Scientist: The target is a DnaA N-terminal domain-containing protein from Bacteria candidate phyla.

Target sequence: MNSEELWQAVLAQLQLSLSPASFTTWFKNTKISSLEKNTAIISVPNSFVKEWLEQKYTKTILKILHSLNEDIKEIRYEIKSVKKEEKSRETLLF

Starting minibinder: VSLLKELTEEFKEIAEFIRELKKDKPDESFYRDMAITISSFITYVTKSFRDNGISDDTISRFISRVTEELLSEFKGSGDDDAKDYFRDFLFRV

The predicted pose of the binder on its target:
């Protein structure tokens, strides 16, 4: 299972337990940016989301990740600077 | 409705989170990221309530209450300009 497939599986499980508003707010623009032997590095859209996920969701995310790939023992976060302005403009064009 | 209670609790957790993070004296870019993120959440909450048949009057009262709770985290000295910026940004959506 590659990192993209792995993250989609994590998101699918989180989506089952969260309201649509909460899921979209915290997880829509996230991905695994690199998958090392024991560590998944998660890309997040900004510093506020990073701090929130670190405090509120790290244990939950790690539990799901470990259930899918037992080698993963740790997660870390990095900030990806660009957000979804393109999606909003694309929605308006439709 | 359990959706209303669930989202009320999440907003309360966000307010508590902001209170704790202010102790680290974050910069303006962090507050901008916070305002953008919370404004998006409010937009998604409003959509979710409407999709579940919650009246505009109930939505308005909920948003007013949770916004006031969030803004109360900026009552401290030295926060007035940040409070005005944060309030204006939250209501741009």
């Amino acid at each position: 299972m590659n990192s993209e497939e792995l993250w989609q599986a994590v998101l699918a499980q989180l989506q089952l337990s969260l309201s649509p508003a909460s899921f979209t707010t915290w997880f829509k623009n996230t991905k695994i940016s690199s998958l090392e032997k024991n560590t998944a590095i998660i890309s997040v859209p900004n510093s506020f989301v990073k701090e929130w996920l670190e405090q509120k969701y790290t244990k939950t995310i790690l539990k799901i990740l470990h259930s899918l790939n037992e080698d993963i023992k740790e997660i870390r976060y990095e900030i990806k600077s660009v957000k979804k302005e393109e999606k909003s403009r694309e929605t308006l064009l439709f | 409705v359990s959706l209303l209670k669930e989202l009320t609790e999440e907003f309360k957790e966000i307010a508590e989170f902001i209170r704790e993070l202010k102790k680290d004296k974050p910069d303006e870019s962090f507050y901008r990221d916070m305002a953008i993120t919370i404004s998006s959440f409010i937009t998604y909450v409003t959509k979710s309530f409407r999709d579940n048949g919650i009246s505009d009057d109930t939505i308005s009262r909920f948003i007013s209450r949770v916004t006031e709770e969030l803004l109360s985290e900026f009552k401290g000295s030295g926060d007035d300009d940040a409070k005005d910026y944060f309030r204006d940004f939250l209501f741009r959506v």

Colleague: Every structure and binding outcome here is a computed prediction, not a measurement.

Scientist: The first round is E10R/F30E. Binder E10 hydrogen-bonds to target S22 and W26, while F30 rests against target S47, F48 and E51. Is this variant worth pursuing for binding?

Colleague: No, it is predicted to bind far worse, with no reliable placement on the target. Reversing one charge and putting an acid beside target E51 could both hurt. The starting design remains our template.

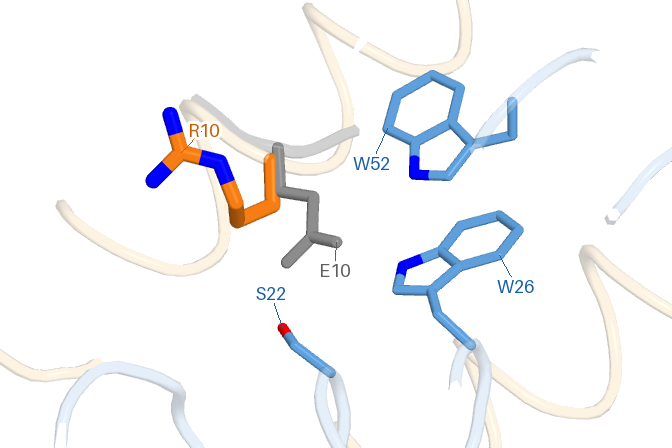
E10R is overlaid on the template's pose near target S22, W26 and W52, with the old side chain gray, the new one orange and target residues blue. Here and below, any dashes link polar atoms that lie close in one sampled model; the discussion ignores those that don't recur across predictions.

Scientist: Would E10R/F30W, which changes the same sites but keeps position 30 aromatic, tighten or loosen the grip?

Colleague: Loosen it sharply, in the prediction, again without a dependable pose. The shared E10R is a suspect, though tryptophan may also fit poorly.

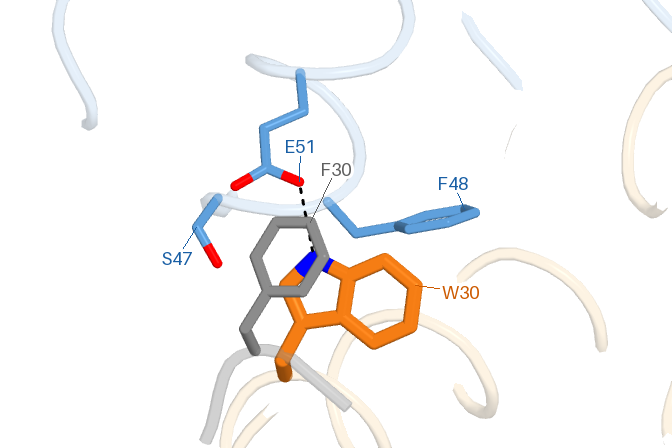
F30W is shown with target S47, F48 and E51.

Scientist: E10K/I38L replaces that glutamate with lysine and reshapes a side chain touching target F48. What's the binding outcome?

Colleague: A large predicted reduction, with no trustworthy pose. Lysine, like arginine, cannot accept hydrogen bonds as glutamate does, which may matter, but I38L could contribute.

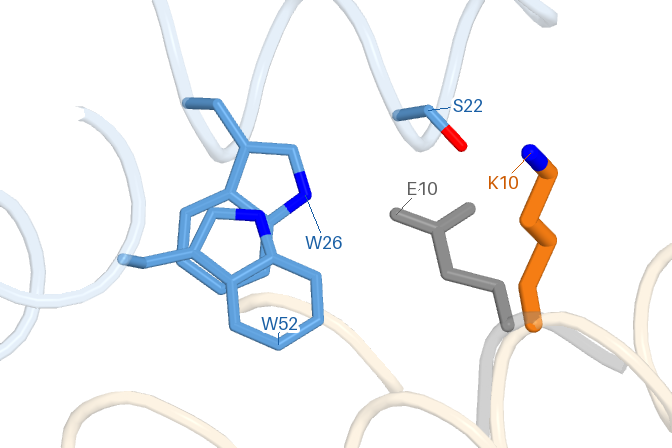
E10K is overlaid on the template's pose near target S22, W26 and W52.

Scientist: Binder E6 grazes target S19, and F41 lies against target A21 and T25. If we introduce E6R/F41W, should we expect improvement?

Colleague: Yes, improvement is expected, and this becomes the template. R6 settles against target S19, while W41 keeps the old ring's partners. Binder E10 trades its hydrogen bond to target W26 for one to S19, and binder F17 and L21 reach target K56 and F48, respectively. Arginine's reach plausibly helps, but neither mutation is isolated.

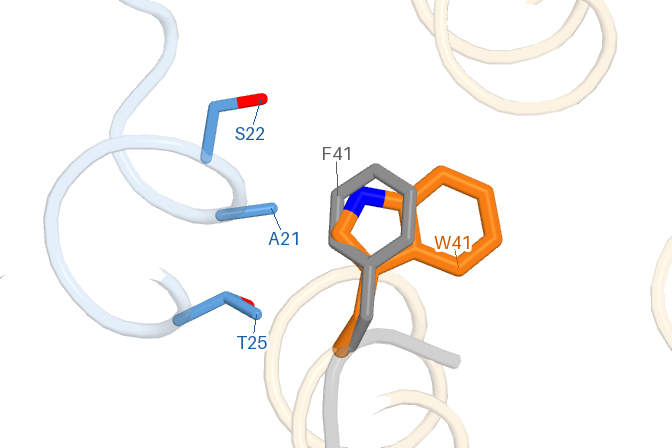
F41W is shown with target A21, S22 and T25.

Scientist: Binder E13 skims target W52. T37 touches target W26 and F48 and hydrogen-bonds to N46, while binder Y44 covers target A21, T24 and T25. Is E13F/T37Y/Y44E worth pursuing?

Colleague: No, predicted binding is far worse, and no convincing complex emerges. Tyrosine may be too bulky for threonine's site, though the other mutations cloud that inference.

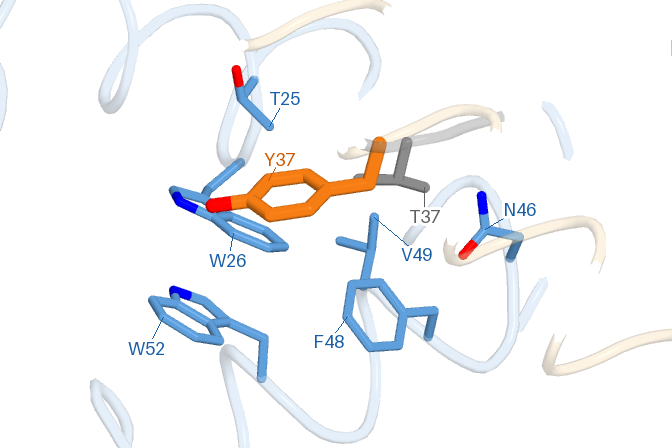
T37Y is overlaid on the template's pose near target W26, N46 and F48.

Scientist: M34L/T37F/W41H changes that threonine, the ring over target A21 and T25, and a methionine touching target F48. Would it tighten or loosen the grip?

Colleague: The modelled grip loosens greatly. L34 still meets target F48, and H41 adds a hydrogen bond to target T25. F37 spreads across target T25, W26, F48 and V49 but loses the bond to N46. Binder F17 and F30 also lose contacts, so the added bulk may disturb the surrounding fit.

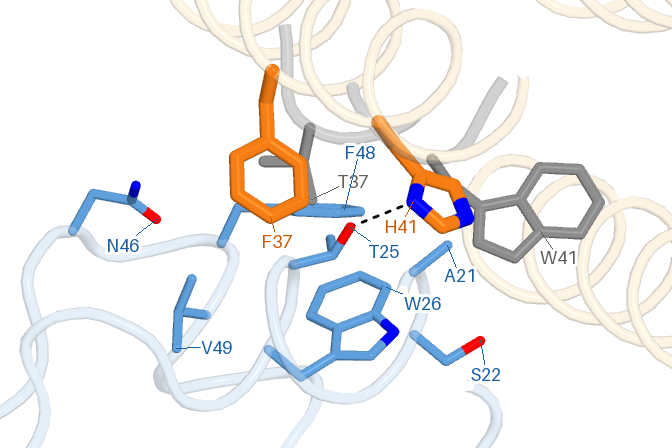
T37F and W41H are shown with target A21, T25, W26, N46 and F48.

Scientist: Next is L7Y/K25G/W41F. Binder L7 brushes target S19 and A21, K25 sits in a loop without a steady partner, and W41 covers target A21 and T25. What's the binding outcome?

Colleague: A predicted improvement, making this the template. Y7 rests firmly on target S19 and A21, and the restored F41 touches target A21, S22 and T25. Binder I14, F17 and L21 lose contact with target W26, K56 and F48, respectively. Fuller coverage around target A21 may outweigh those losses, but no single mutation earns the credit.

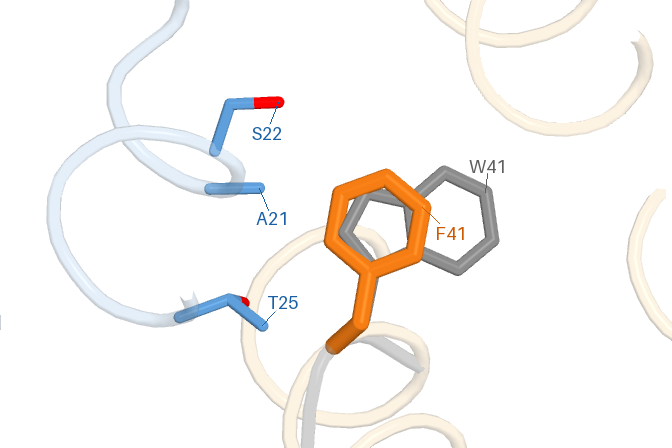
W41F is shown with target A21, S22 and T25.

Scientist: Binder E10 now bonds to target S19 and S22, and F17 nestles among target F48, E51, W52 and Q55. Should we expect improvement from E10R/F17Y/F41N, which also removes the restored ring?

Colleague: No, expect a steep decline, with no reliable pose. Position 10 is again positive, but making two hydrophobic contact residues more polar could also be costly.

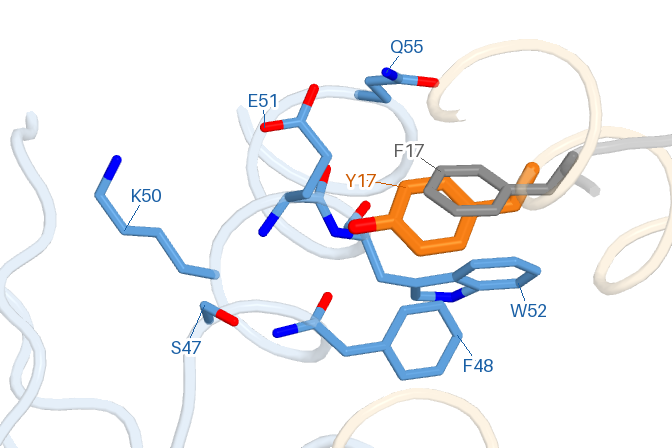
F17Y is overlaid on the template's pose near target F48, E51, W52 and Q55.

Scientist: Y7S/F41V replaces two rings that meet target A21. Is it worth pursuing?

Colleague: No, it is predicted to bind far worse. S7 has no lasting contact and V41 keeps only target T25, although binder I14 regains target W26. The smaller side chains probably cannot reach across to the target's S19, A21 and S22.

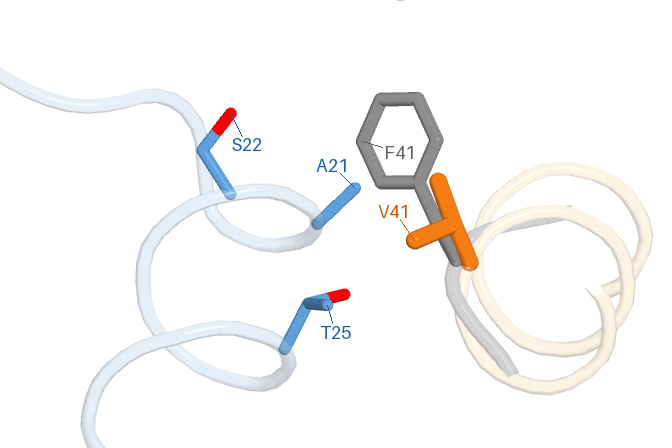
F41V is shown with target A21, S22 and T25.

Scientist: Binder Y44 covers target A21, T24 and T25, V45 grazes target A21, and G76 in the third helix has no steady contact. Would Y44E/V45S/G76K tighten or loosen the grip?

Colleague: Loosen it, according to the prediction. E44 loses target T25, S45 still only grazes target A21, and binder R6 loses a hydrogen bond to the backbone of target S17. V45S or G76K might unsettle the binder's own packing, but the cause is unresolved.

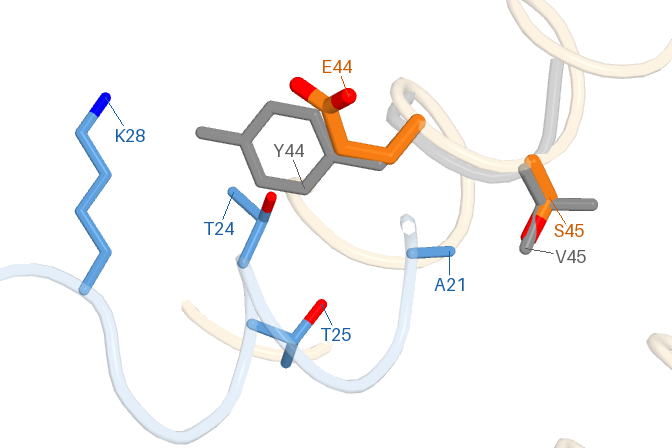
Y44E and V45S are shown with target A21, T24, T25 and K28.

Scientist: R6E/M34I/F41Q changes the arginine at target S17 and S19, the methionine at target F48, and the ring at target A21, S22 and T25. What's the outcome?

Colleague: A large reduction in predicted binding, and the pose shifts. E6 merely brushes target S19, I34 keeps target F48, and Q41 retains only target T25. Binder E13 gains a salt bridge to target K56, apparently too little to offset the losses.

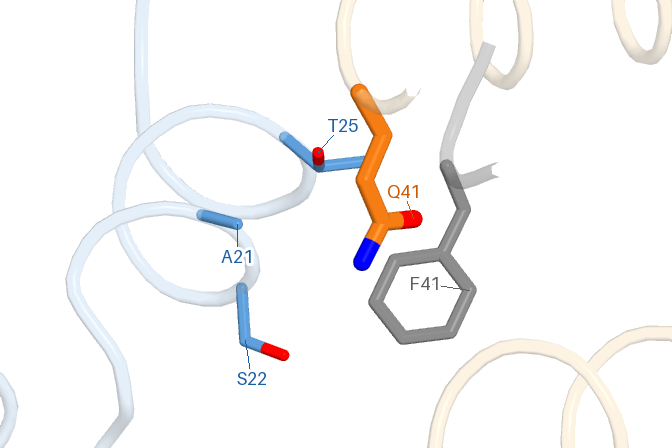
F41Q is shown with target A21, S22 and T25.

Scientist: E10A/F17V/Y44F alters the partner of target S19 and S22, the ring beside target F48 and W52, and the tyrosine over target T24 and T25. Should we expect improvement?

Colleague: No, expect a large decline. A10 loses the hydrogen bonds, V17 gives up target E51 and Q55 while reaching K56, and F44 loses target T25. These losses probably outweigh a new salt bridge from binder E16 to target K56.

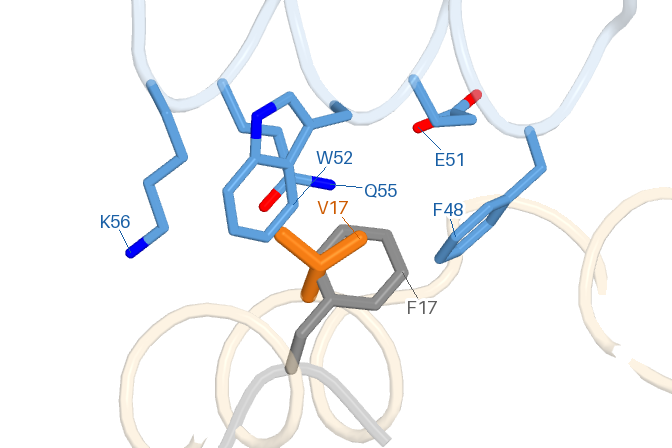
F17V is shown with target F48, E51, W52, Q55 and K56.

Scientist: T37S/Y44E trims the threonine beside target W26, N46 and F48 and replaces that same tyrosine. Is it worth pursuing?

Colleague: Not for binding, which is predicted to be about unchanged, so the template stays. S37 loses target W26 but keeps F48 and the bond to N46. E44 holds target A21 and T24, and binder F41 picks up target W26. A small hydroxyl side chain may suffice at 37, and the ring at 44 looks dispensable.

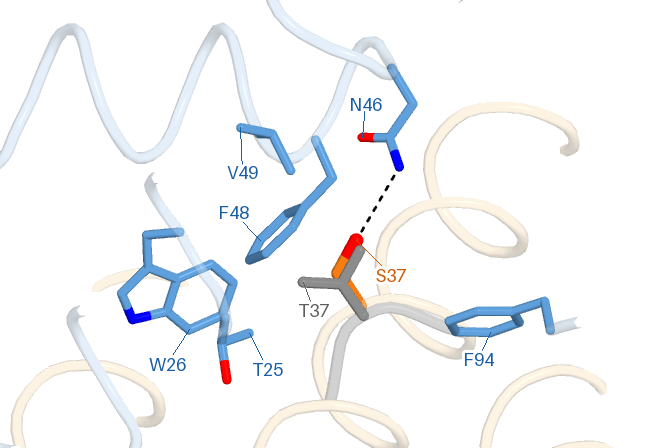
T37S is shown with target W26, N46 and F48.

Scientist: Neither binder P26, in a loop, nor T67, in the third helix, steadily touches the target. Would P26R/T67G tighten or loosen the grip?

Colleague: Tighten it, in the model, and this becomes the template. R26 forms a salt bridge with target E51, while G67 has no steady contact. Binder E13 also settles against target W52 and forms a salt bridge with K56. Complementary charges are a likely reason, though T67G could contribute indirectly.

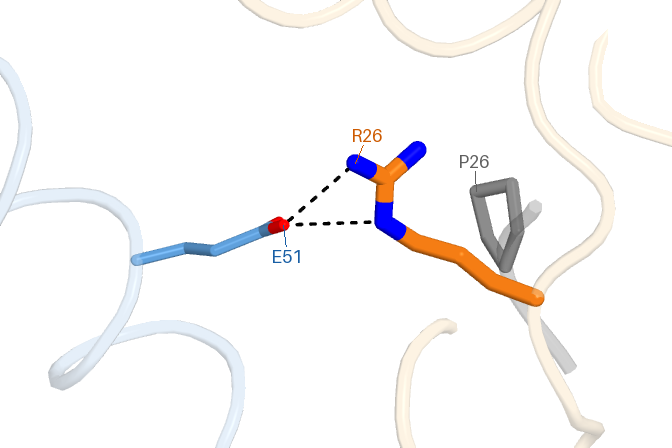
P26R is shown with target E51.

Scientist: T37S/F41W changes the threonine bonded to target N46 and the ring on target A21, S22 and T25. What's the binding outcome?

Colleague: A predicted reduction. S37 keeps only target F48. W41 gains a backbone hydrogen bond with target T25 but loses S22, and binder E13 lets go of target W52 and K56. The larger ring may nudge the binder away from those contacts.

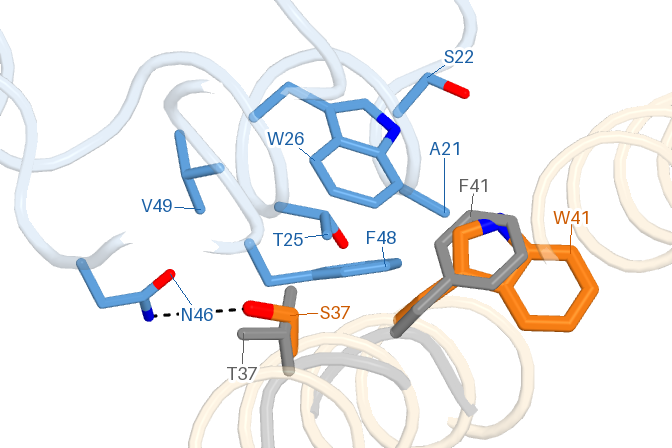
T37S and F41W are shown with target S22, T25, W26, N46 and F48.

Scientist: E20L/F41W pairs that ring swap with a first-helix position lacking steady target contact. Should we expect improvement?

Colleague: No, expect a decline. L20 finds no partner, W41 loses target S22, and binder E13 again disengages. The repetition suggests tryptophan suits this template less well than phenylalanine, despite its part in an earlier gain.

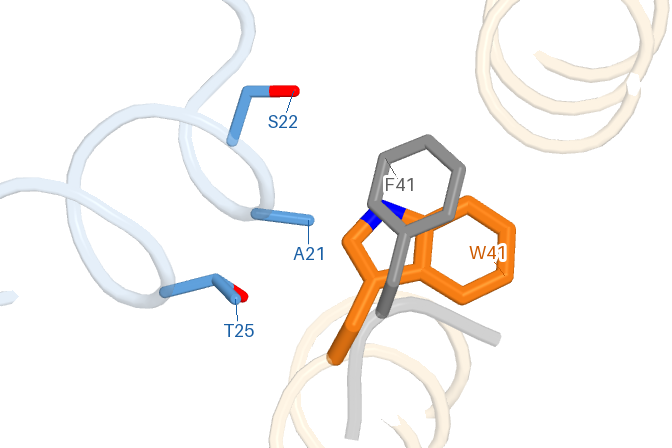
F41W is shown with target A21, S22 and T25.

Scientist: Binder S40 has no stable contact, and Y44 still covers target A21, T24 and T25. Is S40K/Y44E worth pursuing?

Colleague: Not for binding; the prediction is about the same, and the template stands. K40 only skims target T24, T25 and N29, while E44 keeps target A21 and T24. Position 44's contact with target T25 again seems expendable.

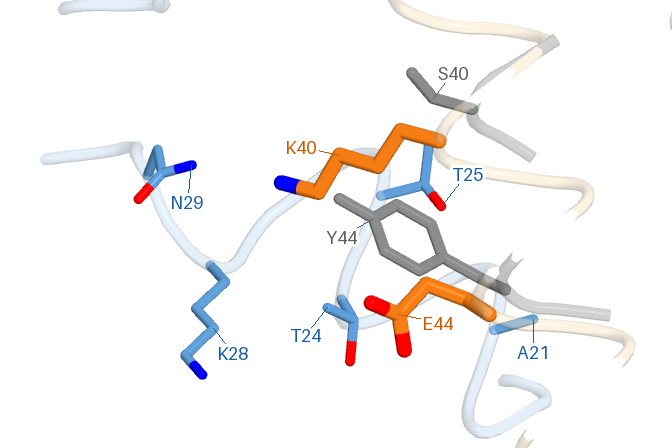
Y44E and S40K are shown with target A21, T24, T25 and N29.

Scientist: Would T37S/F41W/Y44E, combining swaps at the sites facing target N46, S22 and T24, tighten or loosen the grip?

Colleague: It is predicted to loosen. S37 keeps its bond to target N46, and E44 holds target A21 and T24. W41 makes the backbone bond with target T25 but loses S22, and binder E13 loses target W52 and K56. Since T37S/Y44E is roughly neutral on the previous template, tryptophan is the likeliest cause.

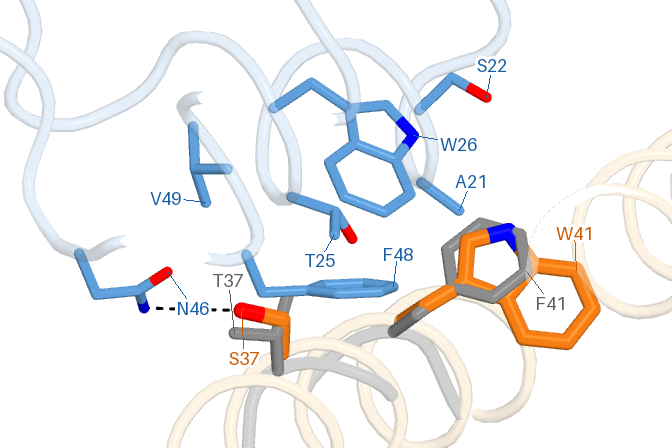
T37S and F41W are shown with target S22, T25, W26, N46 and F48.

Scientist: Which design comes out best overall?

Colleague: The template carrying E6R/L7Y/K25G/P26R/T67G. It is predicted to bind far better than the start, with a confidently modelled interface.

Final sequence: VSLLKRYTEEFKEIAEFIRELKKDGRDESFYRDMAITISSFITYVTKSFRDNGISDDTISRFISRVGEELLSEFKGSGDDDAKDYFRDFLFRV

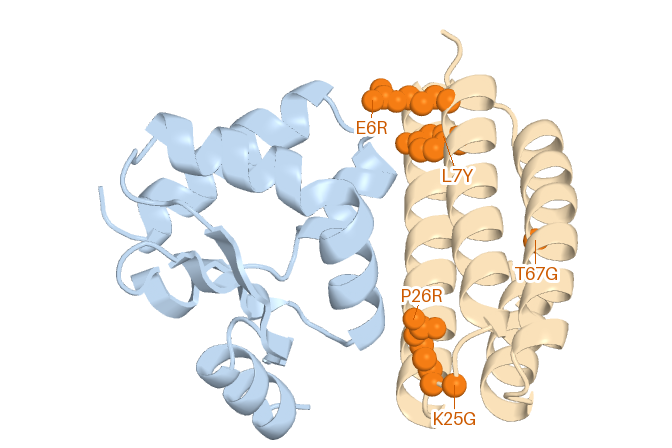
The final complex shows the target in pale blue and the binder in pale orange, with side chains that differ from the start as orange spheres.

Scientist: So what does this target want from a binder?

Colleague: The predictions favor aromatic rings over the target's small residues S19, A21, S22 and T25, supplied by binder Y7 and F41. Beside them, they favor a long R6 reaching the backbone of target S17 and an acidic E10 hydrogen-bonding to target S19 and S22.

The target's aromatic W26, F48 and W52 take hydrophobic partners, binder I14, F17, F30, M34 and I38. Binder D33 and a small hydroxyl residue at 37 provide hydrogen bonds to target S47 and N46, while binder R26 and E13 complement the charges of target E51 and K56. Binder position 44 tolerates glutamate.

The predictions disfavor designs that replace E10, put a bulky ring at 37, or make 41 small or polar, and phenylalanine appears preferable to tryptophan there. Because the mutations come in groups, each of these preferences remains an inference.